Scientist: A tryptophan sits on a strand at this site, among tyrosines and charged side chains. It belongs to our target, an Lcl C-terminal domain-containing protein from Sulfurovum sp. bin170.

Target sequence: MQTEVDKREIYQQRVEKIDHAKIRIDEIKAKVNSLEKELLEIKQLDRLFFCKDTVEKSRKTTIYKGDDILFVAELSYQRFPNYKIVTWEEANEYAKKLRIGGYNDWRLPTIEELERLLTKQSMKNSKRDSHYILRDFLEVMPQDSCFWSSTEENELYAWVVDFGKGYDYWRRKTLKYYAIYVRKT

Starting minibinder: MTRRQRRAVRRLYRENRAKLTPRTQRRYRFLLANPGAPSADIVYDDLAVLAALSYPPDSPEFREALR

The predicted pose of the binder on its target:
Amino acid sequence: MQTEVDKREIYQQRVEKIDHAKIRIDEIKAKVNSLEKELLEIKQLDRLFFCKDTVEKSRKTTIYKGDDILFVAELSYQRFPNYKIVTWEEANEYAKKLRIGGYNDWRLPTIEELERLLTKQSMKNSKRDSHYILRDFLEVMPQDSCFWSSTEENELYAWVVDFGKGYDYWRRKTLKYYAIYVRKT
Amino acid sequence: MTRRQRRAVRRLYRENRAKLTPRTQRRYRFLLANPGAPSADIVYDDLAVLAALSYPPDSPEFREALR
Repeated sequence: MQTEVDKREIYQQRVEKIDHAKIRIDEIKAKVNSLEKELLEIKQLDRLFFCKDTVEKSRKTTIYKGDDILFVAELSYQRFPNYKIVTWEEANEYAKKLRIGGYNDWRLPTIEELERLLTKQSMKNSKRDSHYILRDFLEVMPQDSCFWSSTEENELYAWVVDFGKGYDYWRRKTLKYYAIYVRKT
Repeated sequence: MTRRQRRAVRRLYRENRAKLTPRTQRRYRFLLANPGAPSADIVYDDLAVLAALSYPPDSPEFREALR
């Protein structure tokens, strides 16, 4: 009789422990789920924030969720190009001075990084200029949209992208083209 | 690409291949394999930079290559 009472008490204590553990596990799962949602939102905001740092009003109008929205996860692109054509050397030197968003690690994109902005089909902007470029950049492109990359062919030549023709070329570094800058997010 | 442009690209590529990076070698091999794909205007720019490796831009040979 004494042994049967002791067994029931032990069983009840185990059941209570299990019930408390189940509640604790559910609380932890809810917290993990909440943190995962917050992390995802922060990662999405980081992408939008970098775009916003270059163009505050344009970011609000260019934020899309859908199959056609391309977020470059590891890179931030300067939204508004410098509207002055420069030599290749001048383009690289200017990157060292750029402080958009308070960052000091801006650089000229490689040819591959610049080509990520190319599209298969051209689109016309509000000025009726045609560009083979992601929609997010369409309204900020100069008419002659040829841009330096950091990719060299040799001491005298480097690669450019011509967004008006949708094509890349290698050009003498003493020629003057536009520049747009990138950094690792 | 015109027939004339294609012959010039082929010759100048062969002359200068060793001076080009692998990226640029792939570019000119693509042009030679796909002569109808790029317009003559686009090919002109590709031909001009290739010719500049062989000839000074103010030379008769440079002008003849781009004809």

Colleague: That is W170, and binder residues T24, Y28 and V49 lie against it. Every residue we number above 100 is the target's; the rest are the binder's. Nothing here has been made or assayed, so structures and binding effects alike are predictions. Each round edits the parent sequence, the best design so far.

Scientist: L31, in helix 2, has no steady target contact. Is the L31F variant predicted to bind less well than the parent sequence?

Colleague: Yes, weaker binding is predicted. The variant can't be placed reliably on the target, so contacts offer no explanation.

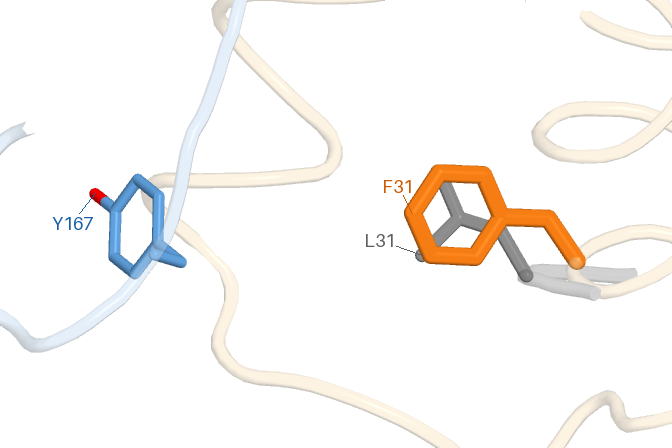
L31F near target Y167, with the old side chain gray, the new one orange and target residues blue. The close-ups each come from a single predicted structure, whose polar contacts are dashed; some don't hold up in repeat predictions, and the text doesn't count them.

Scientist: L20, in a loop, grazes target E153. Assume L20A is introduced. Is binding predicted to drop?

Colleague: Yes, predicted to drop, and no clear binding mode emerges. Leucine's hydrophobic bulk may support the binder's own fold.

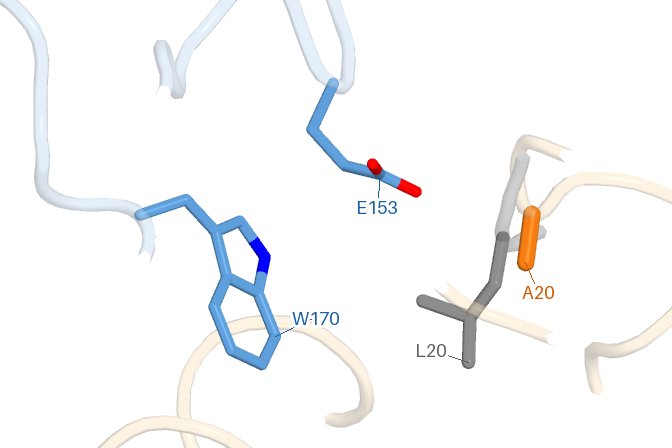
L20A with target E153 and W170.

Scientist: Rate L20Q, at that same leucine beside E153.

Colleague: Very harmful to predicted binding. The pose is again uncertain. Glutamine is closer to leucine in size but polar, so hydrophobic character may matter here.

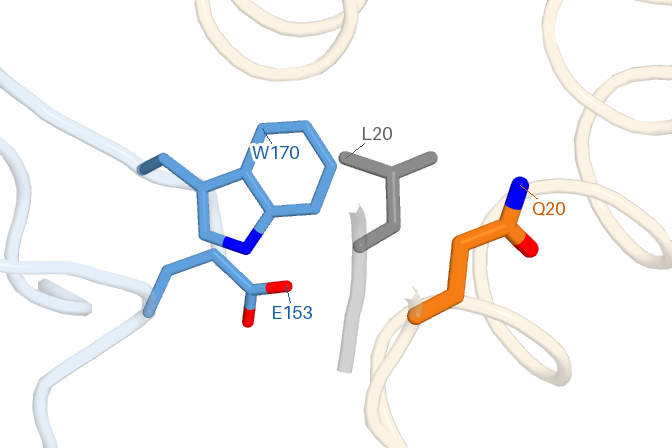
L20Q with target E153 and W170.

Scientist: R23, in helix 2, rests against target I111 and W159 and forms salt bridges with E112, E115 and D168. Is R23A expected to bind less well?

Colleague: Yes, much weaker binding is expected, with no dependable pose. Alanine presumably can neither cover the hydrophobic residues nor balance the acidic cluster.

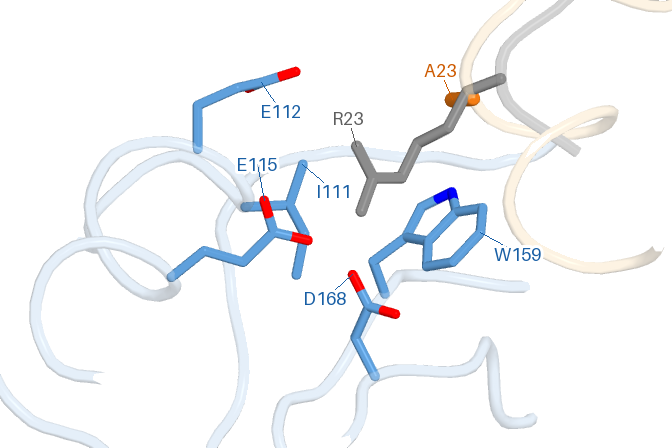
R23A with target I111, E112, E115, W159 and D168.

Scientist: I42, in helix 3, packs against target Y169. With I42Y, is binding predicted to drop?

Colleague: Yes, it's predicted to fall. The placement is unreliable, but a long aromatic side chain may fit poorly where isoleucine sits.

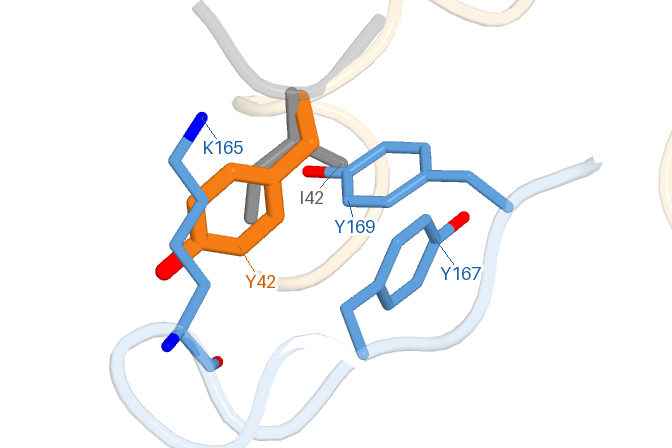
I42Y laid onto the earlier design's pose, with target K165, Y167 and Y169.

Scientist: Loop residue S39 makes no lasting contact with the target. How would you rate S39D?

Colleague: Highly beneficial, most likely. D39 forms a salt bridge with target K165, and binder D41 gains one with R171. Matching these positive charges probably anchors the loop and nearby helix 3. S39D joins the parent sequence.

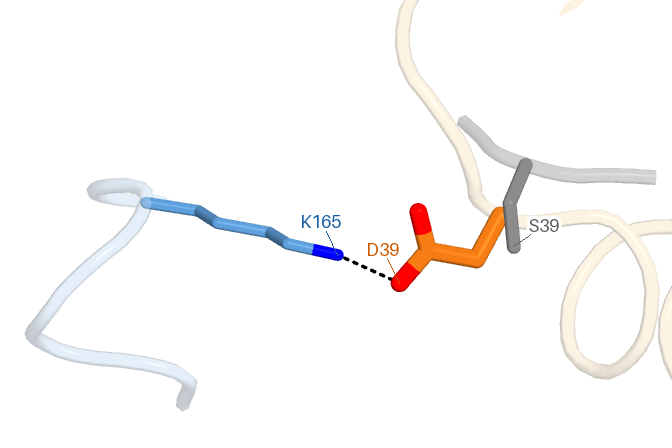
S39D with target K165, the old binder laid onto the new pose.

Scientist: S54, in helix 3, also lacks a steady target contact. Is weaker binding expected from S54T?

Colleague: Yes, far weaker binding is expected, and the pose is unresolved. Contacts don't explain it, though threonine's branching might disturb the helix.

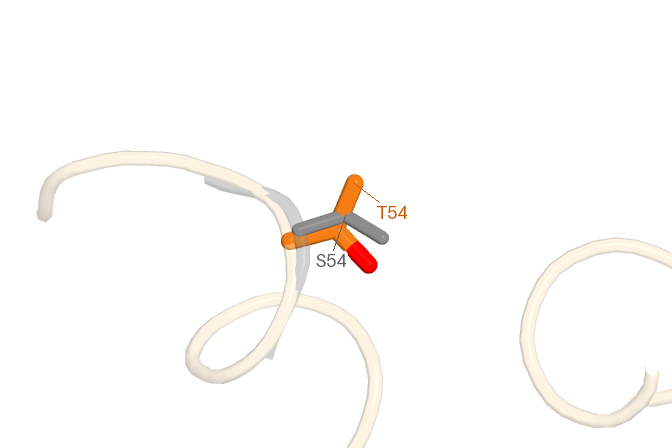
S54T laid onto the earlier design's pose, with no target residue close enough to draw.

Scientist: T24, in helix 2, hydrogen-bonds to target E153 and packs against it and W170. Assume T24G. Does predicted binding drop?

Colleague: Yes, it's predicted to drop steeply. G24 only brushes E153, W159 and W170. Binder I42 picks up K165, but F30 loses its packing with Y167, and V49 with E153. Glycine offers no hydroxyl or methyl group and may loosen the helix too.

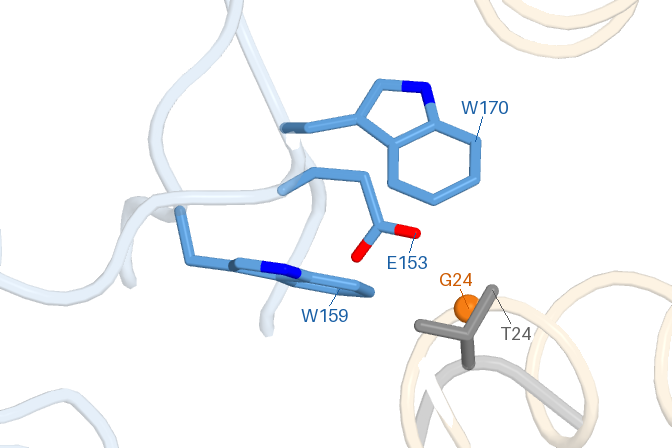
T24G with target E153, W159 and W170.

Scientist: Rate R23K, at the arginine spanning target I111, W159 and the acidic cluster.

Colleague: Strongly harmful, most likely. Lysine keeps the packing and the bridges to E115 and D168, but loses E112, while binder F30 comes off Y167. Together with the alanine result, this suggests the site needs arginine's broad guanidinium group as well as its charge.

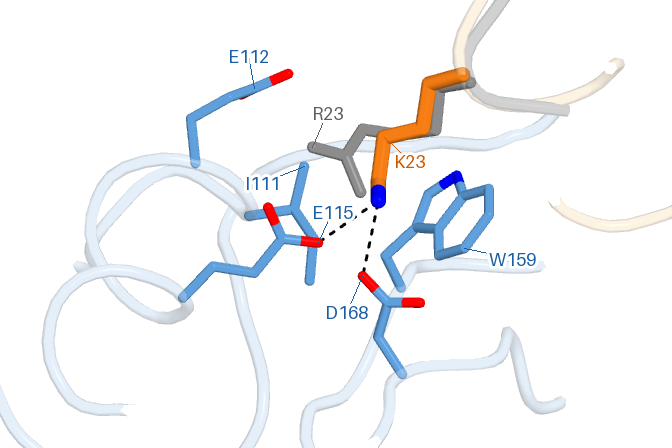
R23K with target I111, E112, E115, W159 and D168.

Scientist: V49, in helix 3, nestles against target E153, Y157 and W170. Is V49L predicted to bind less well?

Colleague: Yes, far weaker binding is predicted. No trustworthy pose emerges; the space may be too tight for the longer leucine.

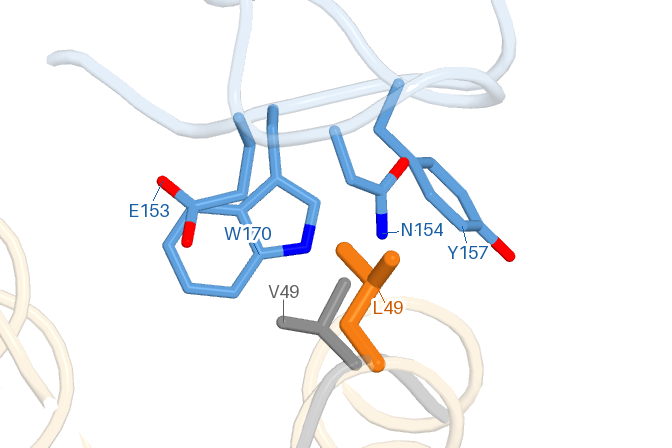
V49L laid onto the earlier design's pose, with target E153, N154, Y157 and W170.

Scientist: D41, in helix 3, has that salt bridge to target R171. Suppose we introduce D41Y. Is a drop in binding predicted?

Colleague: Yes, a large one is predicted, with the placement left uncertain. Tyrosine can't form the bridge, so the lost charge is a plausible cause.

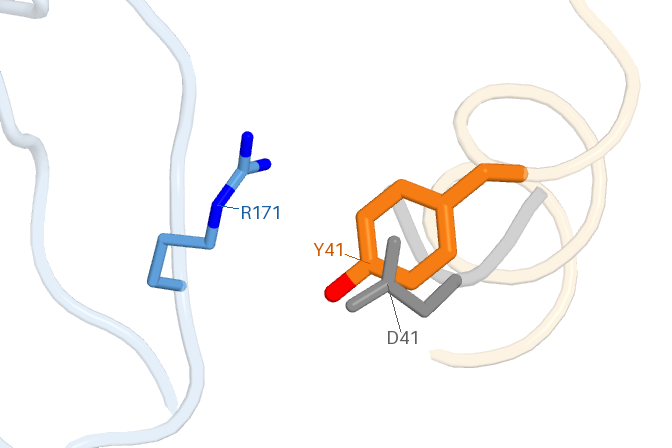
D41Y with target R171.

Scientist: In the parent sequence, I42 packs against both Y169 and R171 of the target. Rate I42T.

Colleague: Harmful, most likely. Threonine still touches Y169 but no longer R171, and binder D41 loses its bridge there. Since tyrosine also does worse, isoleucine's particular size and hydrophobic shape may help position R171.

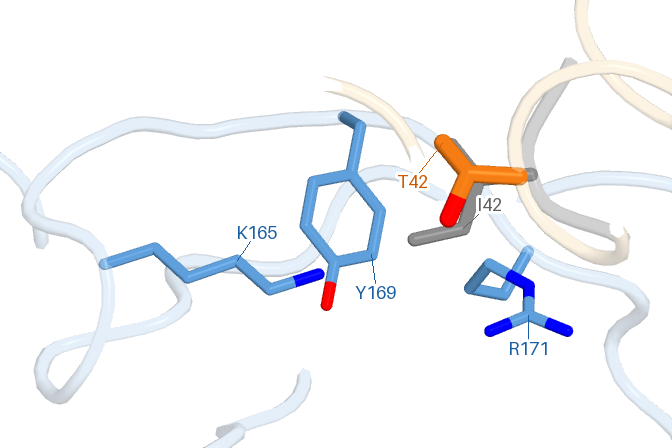
I42T with target K165, Y169 and R171.

Scientist: D46, in helix 3, lies against target W170. Would the D46Q variant be expected to bind less well?

Colleague: No, better binding is expected. Q46 still packs on W170, and binder R27 gains a salt bridge with target D168. A neutral amide may suit the aromatic surface better, and removing the charge may free R27 to pair with the target. The parent sequence now carries S39D/D46Q.

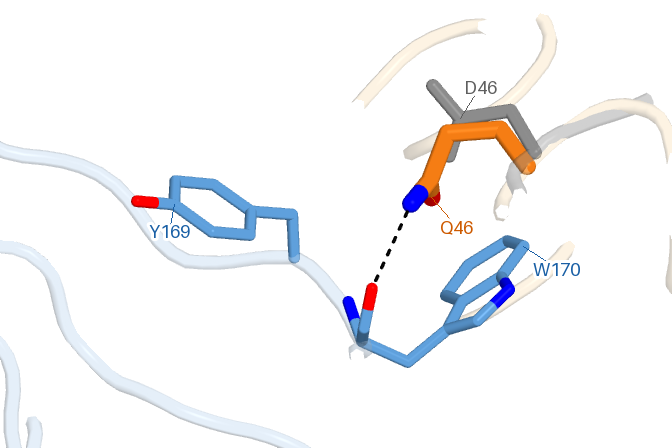
D46Q with target Y169 and W170.

Scientist: A37, in a loop, just reaches target Y167. Assume A37L. Is binding predicted to drop?

Colleague: Yes, predicted to drop sharply. Without a reliable pose, I can only suggest that leucine crowds the loop.

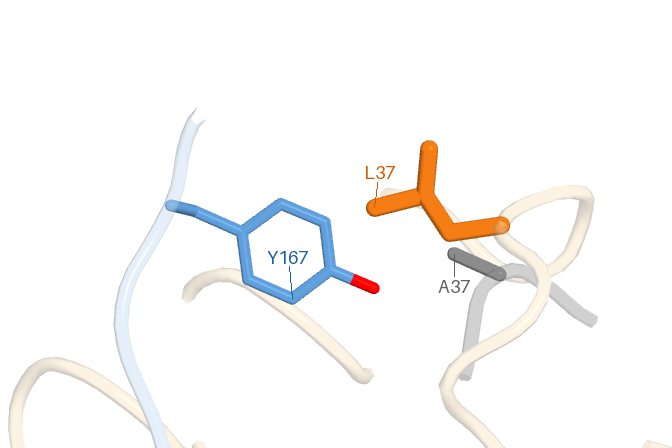
A37L laid onto the earlier design's pose, with target Y167.

Scientist: Rate D41Q, at the aspartate paired with target R171.

Colleague: Very damaging, most likely, and the binding mode is unclear. Glutamine is polar but, like tyrosine, uncharged, which again points to the negative charge.

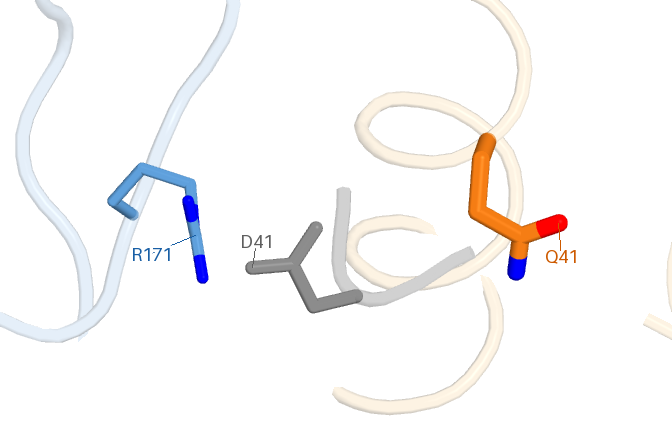
D41Q laid onto the earlier design's pose, with target R171.

Scientist: Loop residue L20 has no steady target contact in this parent sequence. Is weaker binding predicted with L20H?

Colleague: Yes, much weaker binding is predicted, with no settled pose. Alanine, glutamine and histidine all reduce hydrophobicity here, consistent with leucine supporting the binder itself.

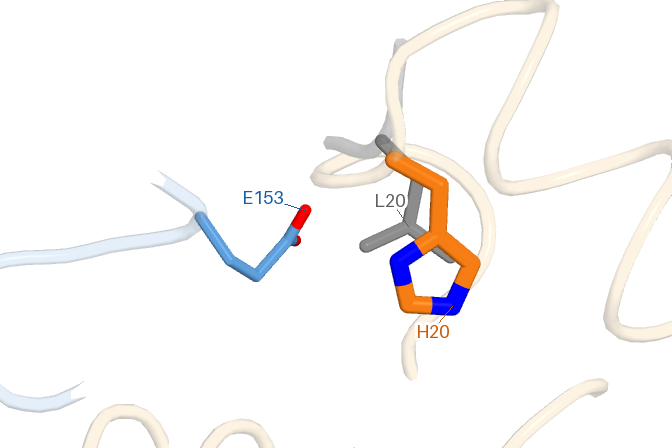
L20H laid onto the earlier design's pose, with target E153.

Scientist: Its loop neighbor T21 makes no steady target contact either. With T21P, is binding predicted to fall?

Colleague: Yes, it's predicted to fall a long way. The pose is doubtful and contacts give no reason, though proline might distort the approach to helix 2.

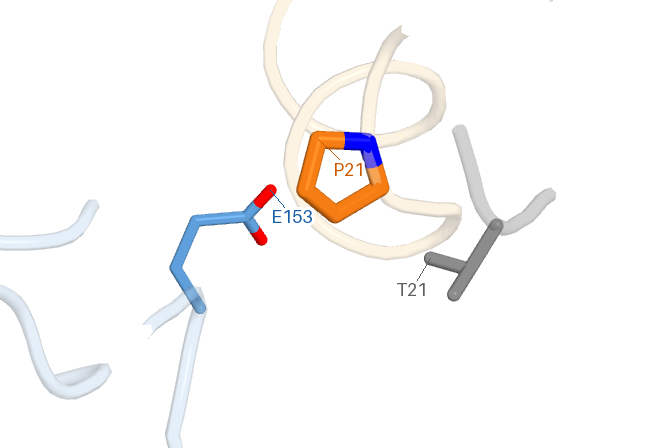
T21P laid onto the earlier design's pose, with target E153.

Scientist: A52, in helix 3, has no persistent contact with the target. Rate A52G.

Colleague: Severely harmful, most likely. The variant has no convincing placement. Contacts don't account for that, but glycine tends to destabilize helices.

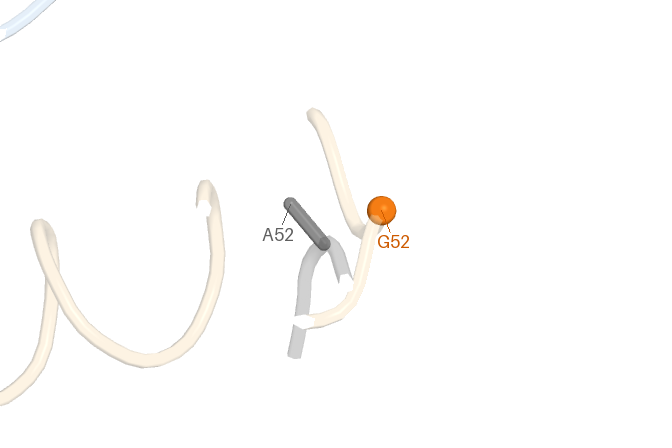
A52G laid onto the earlier design's pose, with no target residue close enough to draw.

Scientist: Which design comes out best overall?

Colleague: S39D/D46Q. It is predicted to bind far better than the starting design, and its interface is modelled with confidence.

Final sequence: MTRRQRRAVRRLYRENRAKLTPRTQRRYRFLLANPGAPDADIVYDQLAVLAALSYPPDSPEFREALR

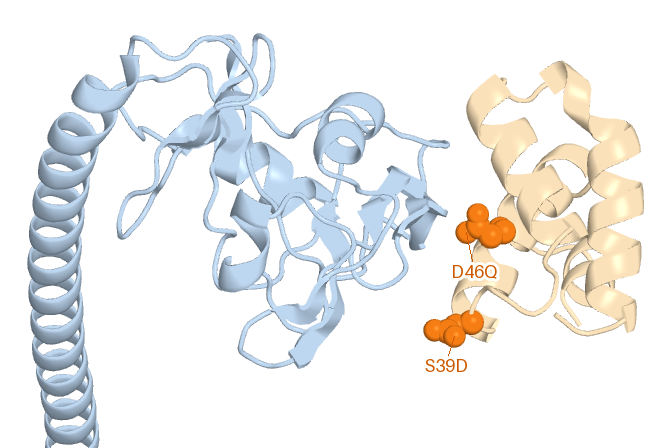
The final complex, with the target pale blue, the binder pale orange and the side chains that differ from the start as orange spheres.

Scientist: So what does this target want from a binder?

Colleague: The predictions favor close packing around target W170, flanked by matched charges. On binder helix 2, they favor arginine at 23, spanning I111, W159, E112, E115 and D168, and threonine at 24, hydrogen-bonding to E153. R27 pairs with D168 and Y28 lies against W170, though neither is varied here.

In helix 3 and the loop before it, they favor aspartate at 39 for target K165 and at 41 for R171. D45, also unvaried, bridges R171 and R172. For packing, they prefer isoleucine at 42 against Y169 and R171, glutamine over aspartate at 46 against W170, and compact valine at 49 against E153, Y157 and W170.

They argue against replacing R23 even with lysine, neutralizing D41, adding bulk at 37, 42 or 49, and putting glycine at 24 or 52. They also favor keeping L20, T21, L31 and S54, which hardly meet the target yet may help hold the binder in shape.